Engineer: The target is a bacterial PAS domain S-box protein: MSADEIKSSENGKENTMEREELFSATFEQAAVGIAHMAPDGQWLRVNRKLCDIVGYSRDELIKLTFQDITFPADLETDLEYVRQMLADEIKTYSMEKRYIRKDKSIVWINLTVSLVRKHSGEPEYFISVVEDIMGHKQAEAALRETQRQLTLLIANLPGVVYRCRWKLGTHP

The starting minibinder is: DELLDFFEALLPLMEVVLERARRNVRERRRREEEAEDDDDEERRERRRLARAARARLARILDFYGQIMSIYNMLKSS

Backbone model:
């Protein structure tokens, strides 16, 4: 094959590669975690954001299942949604749950899942979107603690007979 | 085409994610408006939550726009 013939053949490959590179960059650089998972829960394809959220490399994560990194108390609820989805009872589901990072720390995430089926109707893979919500959870916990401290402070003031609700407009 | 099939599956999922993000923004604004008796610290935390919800919505909208642009390009080729 002459150099010109090799270059002409490579031009066709370059156009295909440019499309694949655009897709790959969009997938990898997404602001949300994205994954494909087998029907048995094994990770098939994961983007960079998901790896960053959970602290596993791509090569490590594809050797695991979502069950392996799901906080035990949250797993039963997730598996029930998966069962319903596989049975075609629901098309999508969303839930907040905890993942266990590689360093064993806990991260709260928001999970949204759908199932892709083959033309035969047989399950092919799940697509999931994962968002880190630790900042949201930390802000809510701080607010709840502040409200608890104020309730205790108000309950200890002289003449506080009516609970804190009178301050919320139930008492002039 | 594997790429086209991927985007056709991803777009409806992202629409669900987007609608949930929009609902969260509305909920955080409602809670912020209803909490008129909060002290200054509680008010700061509610504002932080509302800003976080809007920032999340913005990131999701931006990504949705990116995947729609790529999908339309692939579909027309």

All structures and binding effects here are computed predictions, not measurements.

Binder Leu10 grazes target Ile127, and Leu13 sits against target strand residues including Thr112, Ile127 and Val129. True or false: p.Leu10His with p.Leu13Phe loosens predicted binding.

Analyst: True, by a wide margin. No reliable pose emerges. A polar histidine and a bulkier phenylalanine may fit this largely nonpolar surface poorly.

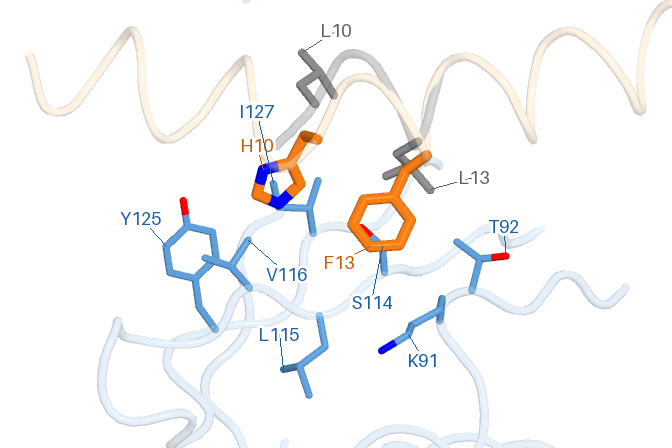
Mutations p.Leu10His and p.Leu13Phe are overlaid on the reference pose, with old side chains gray, new ones orange and target residues, including Ser114 and Ile127, blue. The close-ups each come from a single predicted structure, whose polar contacts are dashed; the text goes by what most predictions agree on, which may be fewer bonds.

Engineer: Binder Leu49 touches target Ala139. Does p.Leu49Met, with p.Leu10Met beside target Ile127, weaken or strengthen the modelled grip?

Analyst: It weakens it. Met10 reaches target Ile34 and Met49 keeps Ala139, but binder Leu13 loses target Ser128 and binder Glu45 loses target Leu143. The longer, flexible methionines may disturb nearby packing.

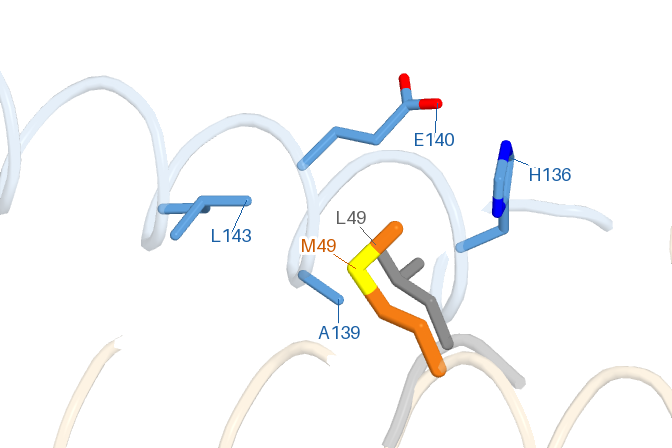
Mutation p.Leu49Met is shown with target His136, Ala139, Glu140 and Leu143.

Engineer: Binder Phe6 nestles against target Phe23, Phe27 and His36. Would one expect weaker binding from p.Phe6Leu plus p.Leu10Ala?

Analyst: Yes, much weaker binding is expected, and the binder's placement becomes uncertain. Both side chains shrink, probably leaving this aromatic patch underfilled.

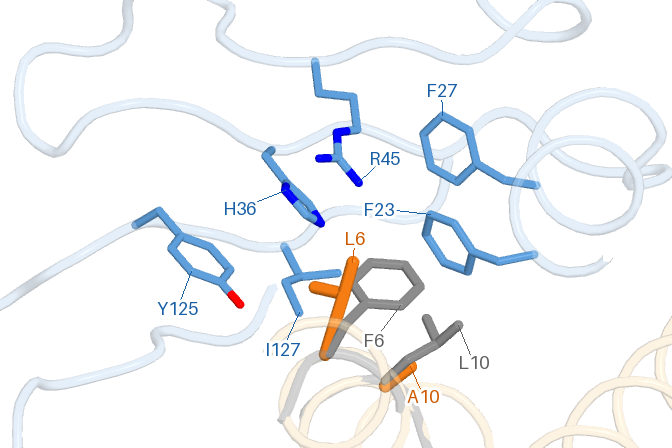
Mutations p.Phe6Leu and p.Leu10Ala are overlaid on the reference pose near target Phe23, Phe27, His36 and Ile127.

Engineer: Binder Leu13 and Val16 share target Thr112. With p.Leu13Ala and p.Val16Gly, would the modelled binder hold more firmly?

Analyst: No, less firmly, and without a dependable pose. Likely causes are lost nonpolar contact with the strands and glycine's tendency to loosen a helix.

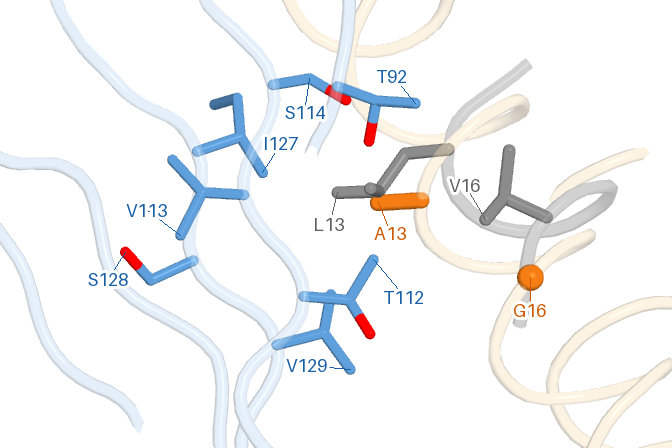
Mutations p.Leu13Ala and p.Val16Gly appear with target Thr112, Ile127 and Val129.

Engineer: Binder Phe6 meets the aromatic patch, and Arg56 forms a salt bridge with target Glu131. Is predicted binding gained or reduced with p.Phe6Trp and p.Arg56Gln?

Analyst: Gained, so this mutant becomes the reference. Trp6 keeps the aromatic contacts and adds a hydrogen bond to target His36, while Gln56 hydrogen-bonds to Glu131. Tryptophan's larger ring and its NH plausibly suit the patch, though either mutation could supply the gain.

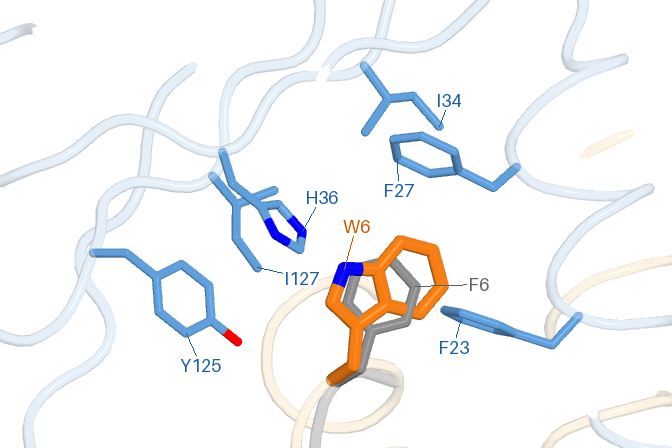
Mutation p.Phe6Trp is shown with target Phe23, Phe27 and His36.

Engineer: Binder Val17 rests on target Thr112 and Val129, and binder Glu45 on target Leu143. True or false: p.Val17Tyr with p.Glu45Gln is predicted to bind less tightly than the reference.

Analyst: True, far less tightly, with no trustworthy pose. Tyrosine may be awkwardly large for valine's place, but the glutamine could contribute too.

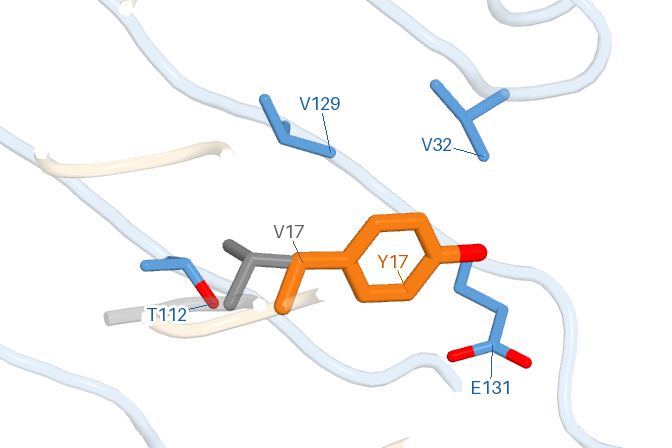
Mutation p.Val17Tyr appears with target Thr112, Val129 and Glu131.

Engineer: Binder Ala9 skims target Ser114, Val116 and Ile127, and binder loop residue Asp39 skims target Leu150. Do p.Ala9Glu and p.Asp39Asn weaken or strengthen the computed grip?

Analyst: They weaken it. Glu9 presses against target Val116 and Ile127, while Asn39 stays peripheral. Binder Arg20 trades target Glu96 and Asn110 for Ser94 and Thr112. Placing a charge on nonpolar residues and losing Arg20's salt bridge may both be costly.

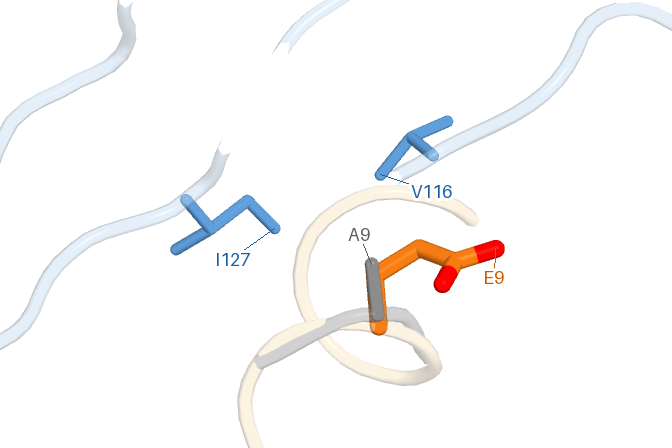
Mutation p.Ala9Glu is shown with target Val116 and Ile127.

Engineer: Binder Leu13 lies on the strands, while Glu42 touches target Leu143 and hydrogen-bonds to Gln147. Would one anticipate poorer binding from p.Leu13Glu and p.Glu42Arg?

Analyst: Yes, far poorer binding is predicted, with no settled placement. Burying a charge at position 13 is a likely cause, although reversing the charge at 42 may matter too.

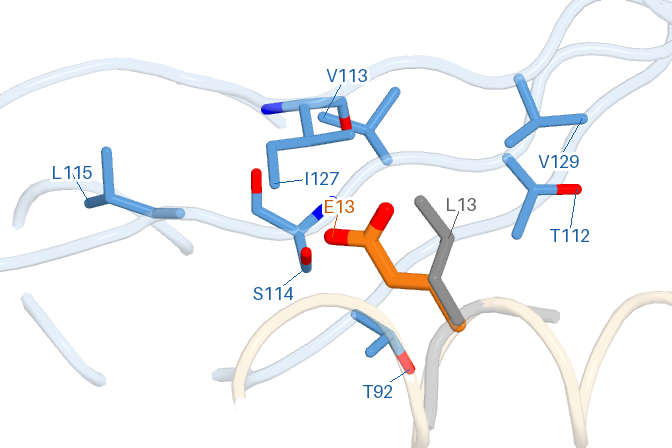
Mutation p.Leu13Glu is overlaid on the reference pose near target Thr112, Val113, Ile127 and Val129.

Engineer: Binder Arg20 forms salt bridges with target Glu96 and Glu131 and hydrogen-bonds to Asn110. Binder Arg48 has no steady partner. Would p.Arg20Ser and p.Arg48Glu give a firmer predicted hold?

Analyst: No, a much looser one, and the pose is unresolved. Serine is short and neutral, so it presumably cannot maintain that polar network.

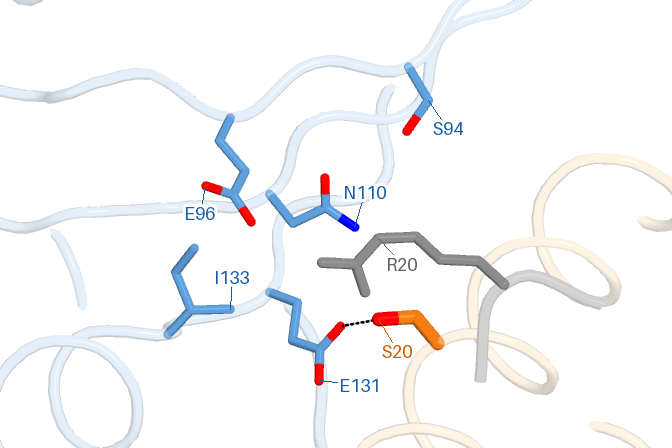
Mutation p.Arg20Ser appears with target Glu96, Asn110 and Glu131.

Engineer: Binder Leu3 contacts target Phe23, and binder Met73 brushes target Arg19 and Leu22. Is modelled binding gained or reduced with p.Leu3Tyr and p.Met73Tyr?

Analyst: Gained, and both join the reference. Tyr3 lies against target Arg19, Glu20 and Phe23, while Tyr73 meets target Leu22 and hydrogen-bonds to Glu18. Binder Leu74 adds a backbone hydrogen bond to Arg19. Rings bearing hydroxyls seem suited to this partly charged, partly nonpolar helix, though their separate effects are unknown.

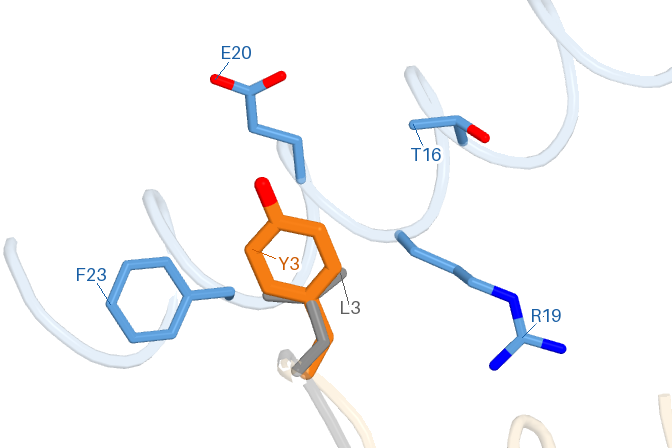
Mutation p.Leu3Tyr is shown with target Arg19, Glu20 and Phe23.

Engineer: Binder Val17 still touches target Thr112 and Val129, while binder Glu27 has no lasting contact. True or false: p.Val17Tyr with p.Glu27Asp lowers predicted affinity.

Analyst: True, it does. Tyr17 keeps target Val129, reaches Asn110 and hydrogen-bonds to the Glu131 backbone. However, it leaves Thr112, and binder Phe63 loses target Ile34. Both mutants carrying Tyr17 fare worse, suggesting that a compact side chain fits better.

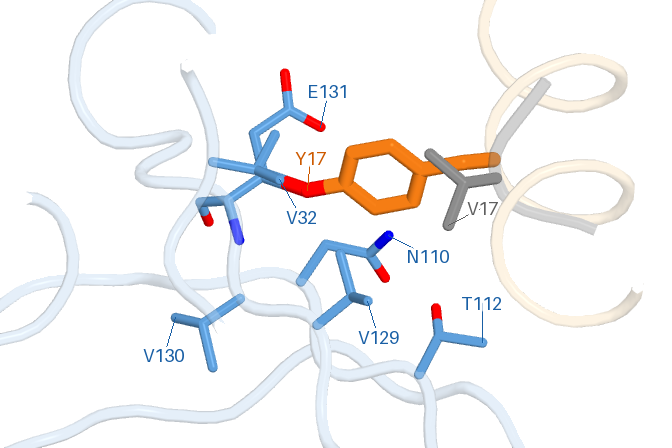
Mutation p.Val17Tyr appears with target Asn110, Thr112, Val129 and Glu131.

Engineer: Binder Trp6 contacts target Phe23, Thr26, Phe27 and His36, and binder Ala9 lightly meets the strands. Do p.Trp6Lys and p.Ala9Pro weaken or strengthen the predicted grip?

Analyst: They weaken it greatly. Lys6 keeps only Phe23 and sits near the similarly charged target Arg45, while Pro9 touches target Val116. Lost aromatic packing, repulsion and proline's strain on the helix could all contribute.

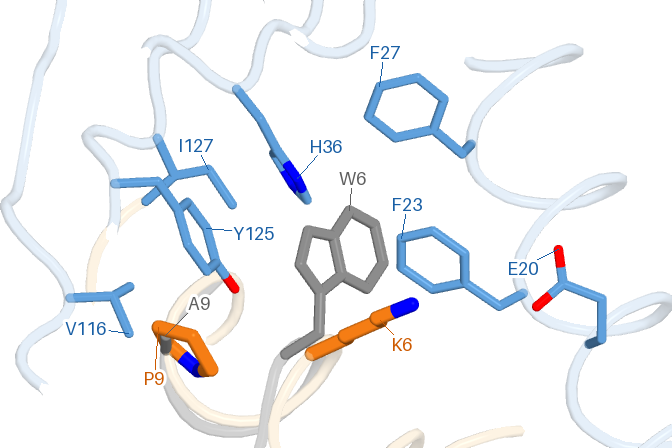
Mutations p.Trp6Lys and p.Ala9Pro are shown with target Phe23, Phe27, His36 and Val116.

Engineer: Binder Asp1 forms a salt bridge with target Arg19, and binder Tyr73 engages target Glu18 and Leu22. Would one expect weaker binding from p.Asp1His and p.Tyr73Met?

Analyst: Yes, far weaker binding is expected. His1 finds no stable partner, and Met73 retains only Leu22. Losing polar links at both ends of the binder probably loosens it from this target helix.

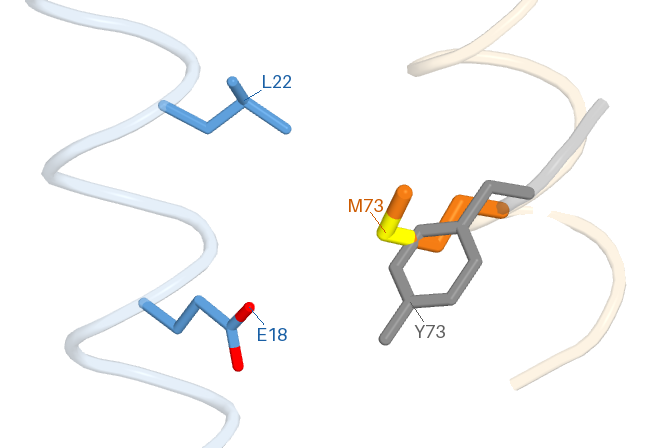
Mutation p.Tyr73Met appears with target Glu18 and Leu22.

Engineer: Binder Glu45 now just grazes target Ala139, and binder Ile60 grazes target Glu131. With p.Glu45Leu and p.Ile60Asp, would the modelled hold be firmer?

Analyst: Yes, firmer, making this the reference. Leu45 settles against target Ala142 and Leu143, and binder Asp39, Glu41 and Glu42 gain contacts along the same helix. Asp60 sits near the negative Glu131, so its contacts do not explain the gain. Leucine's nonpolar packing may outweigh that repulsion, but neither mutation appears alone.

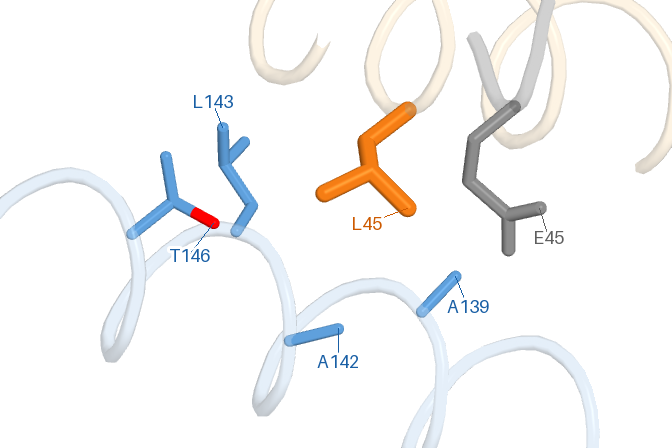
Mutation p.Glu45Leu is shown with target Ala139, Ala142, Leu143 and Thr146.

Engineer: Binder Arg20 pairs with target Glu96 and Asn110, while binder Ser77 brushes target Arg19. Is predicted binding gained or reduced with p.Arg20Met and p.Ser77Gln?

Analyst: Sharply reduced, with no reliable pose. Methionine offers length without charge. Together with the serine mutant, this suggests that arginine's charged, hydrogen-bonding tip matters.

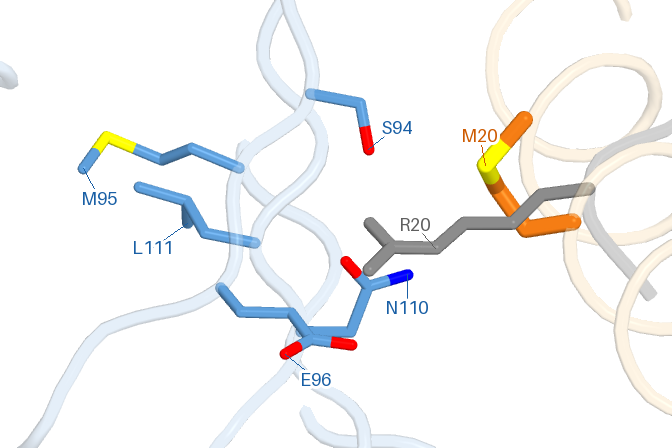
Mutation p.Arg20Met appears with target Ser94, Glu96 and Asn110.

Engineer: Which design is best overall?

Analyst: The one carrying p.Leu3Tyr, p.Phe6Trp, p.Glu45Leu, p.Arg56Gln, p.Ile60Asp and p.Met73Tyr. It has a confidently modelled interface and is predicted to bind far better than the start.

Its sequence is: DEYLDWFEALLPLMEVVLERARRNVRERRRREEEAEDDDDEERRLRRRLARAARAQLARDLDFYGQIMSIYNYLKSS

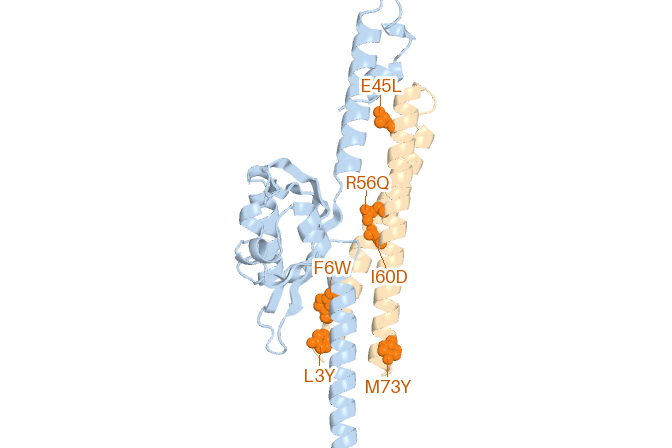
The final complex shows the target in pale blue, the binder in pale orange and side chains changed from the start as orange spheres.

Engineer: What does this target want from a binder?

Analyst: The predictions favor a large aromatic at binder position 6, with tryptophan meeting target Phe23, Phe27 and His36. Beside the target helix spanning Glu18 to Phe23, they favor binder Asp1, Tyr3 and Tyr73. On the strands, they favor modest aliphatic side chains at binder positions 13, 16 and 17, with Arg20 reaching target Glu96 and Asn110. Nonpolar binder Leu45 appears to suit target Ala142 and Leu143.

They disfavor charges at binder positions 6, 9 and 13, shrinking the nonpolar anchors, tyrosine at 17, losing Arg20, and glycine or proline within the first helix. Because the mutations come in pairs, each single-position preference remains an inference.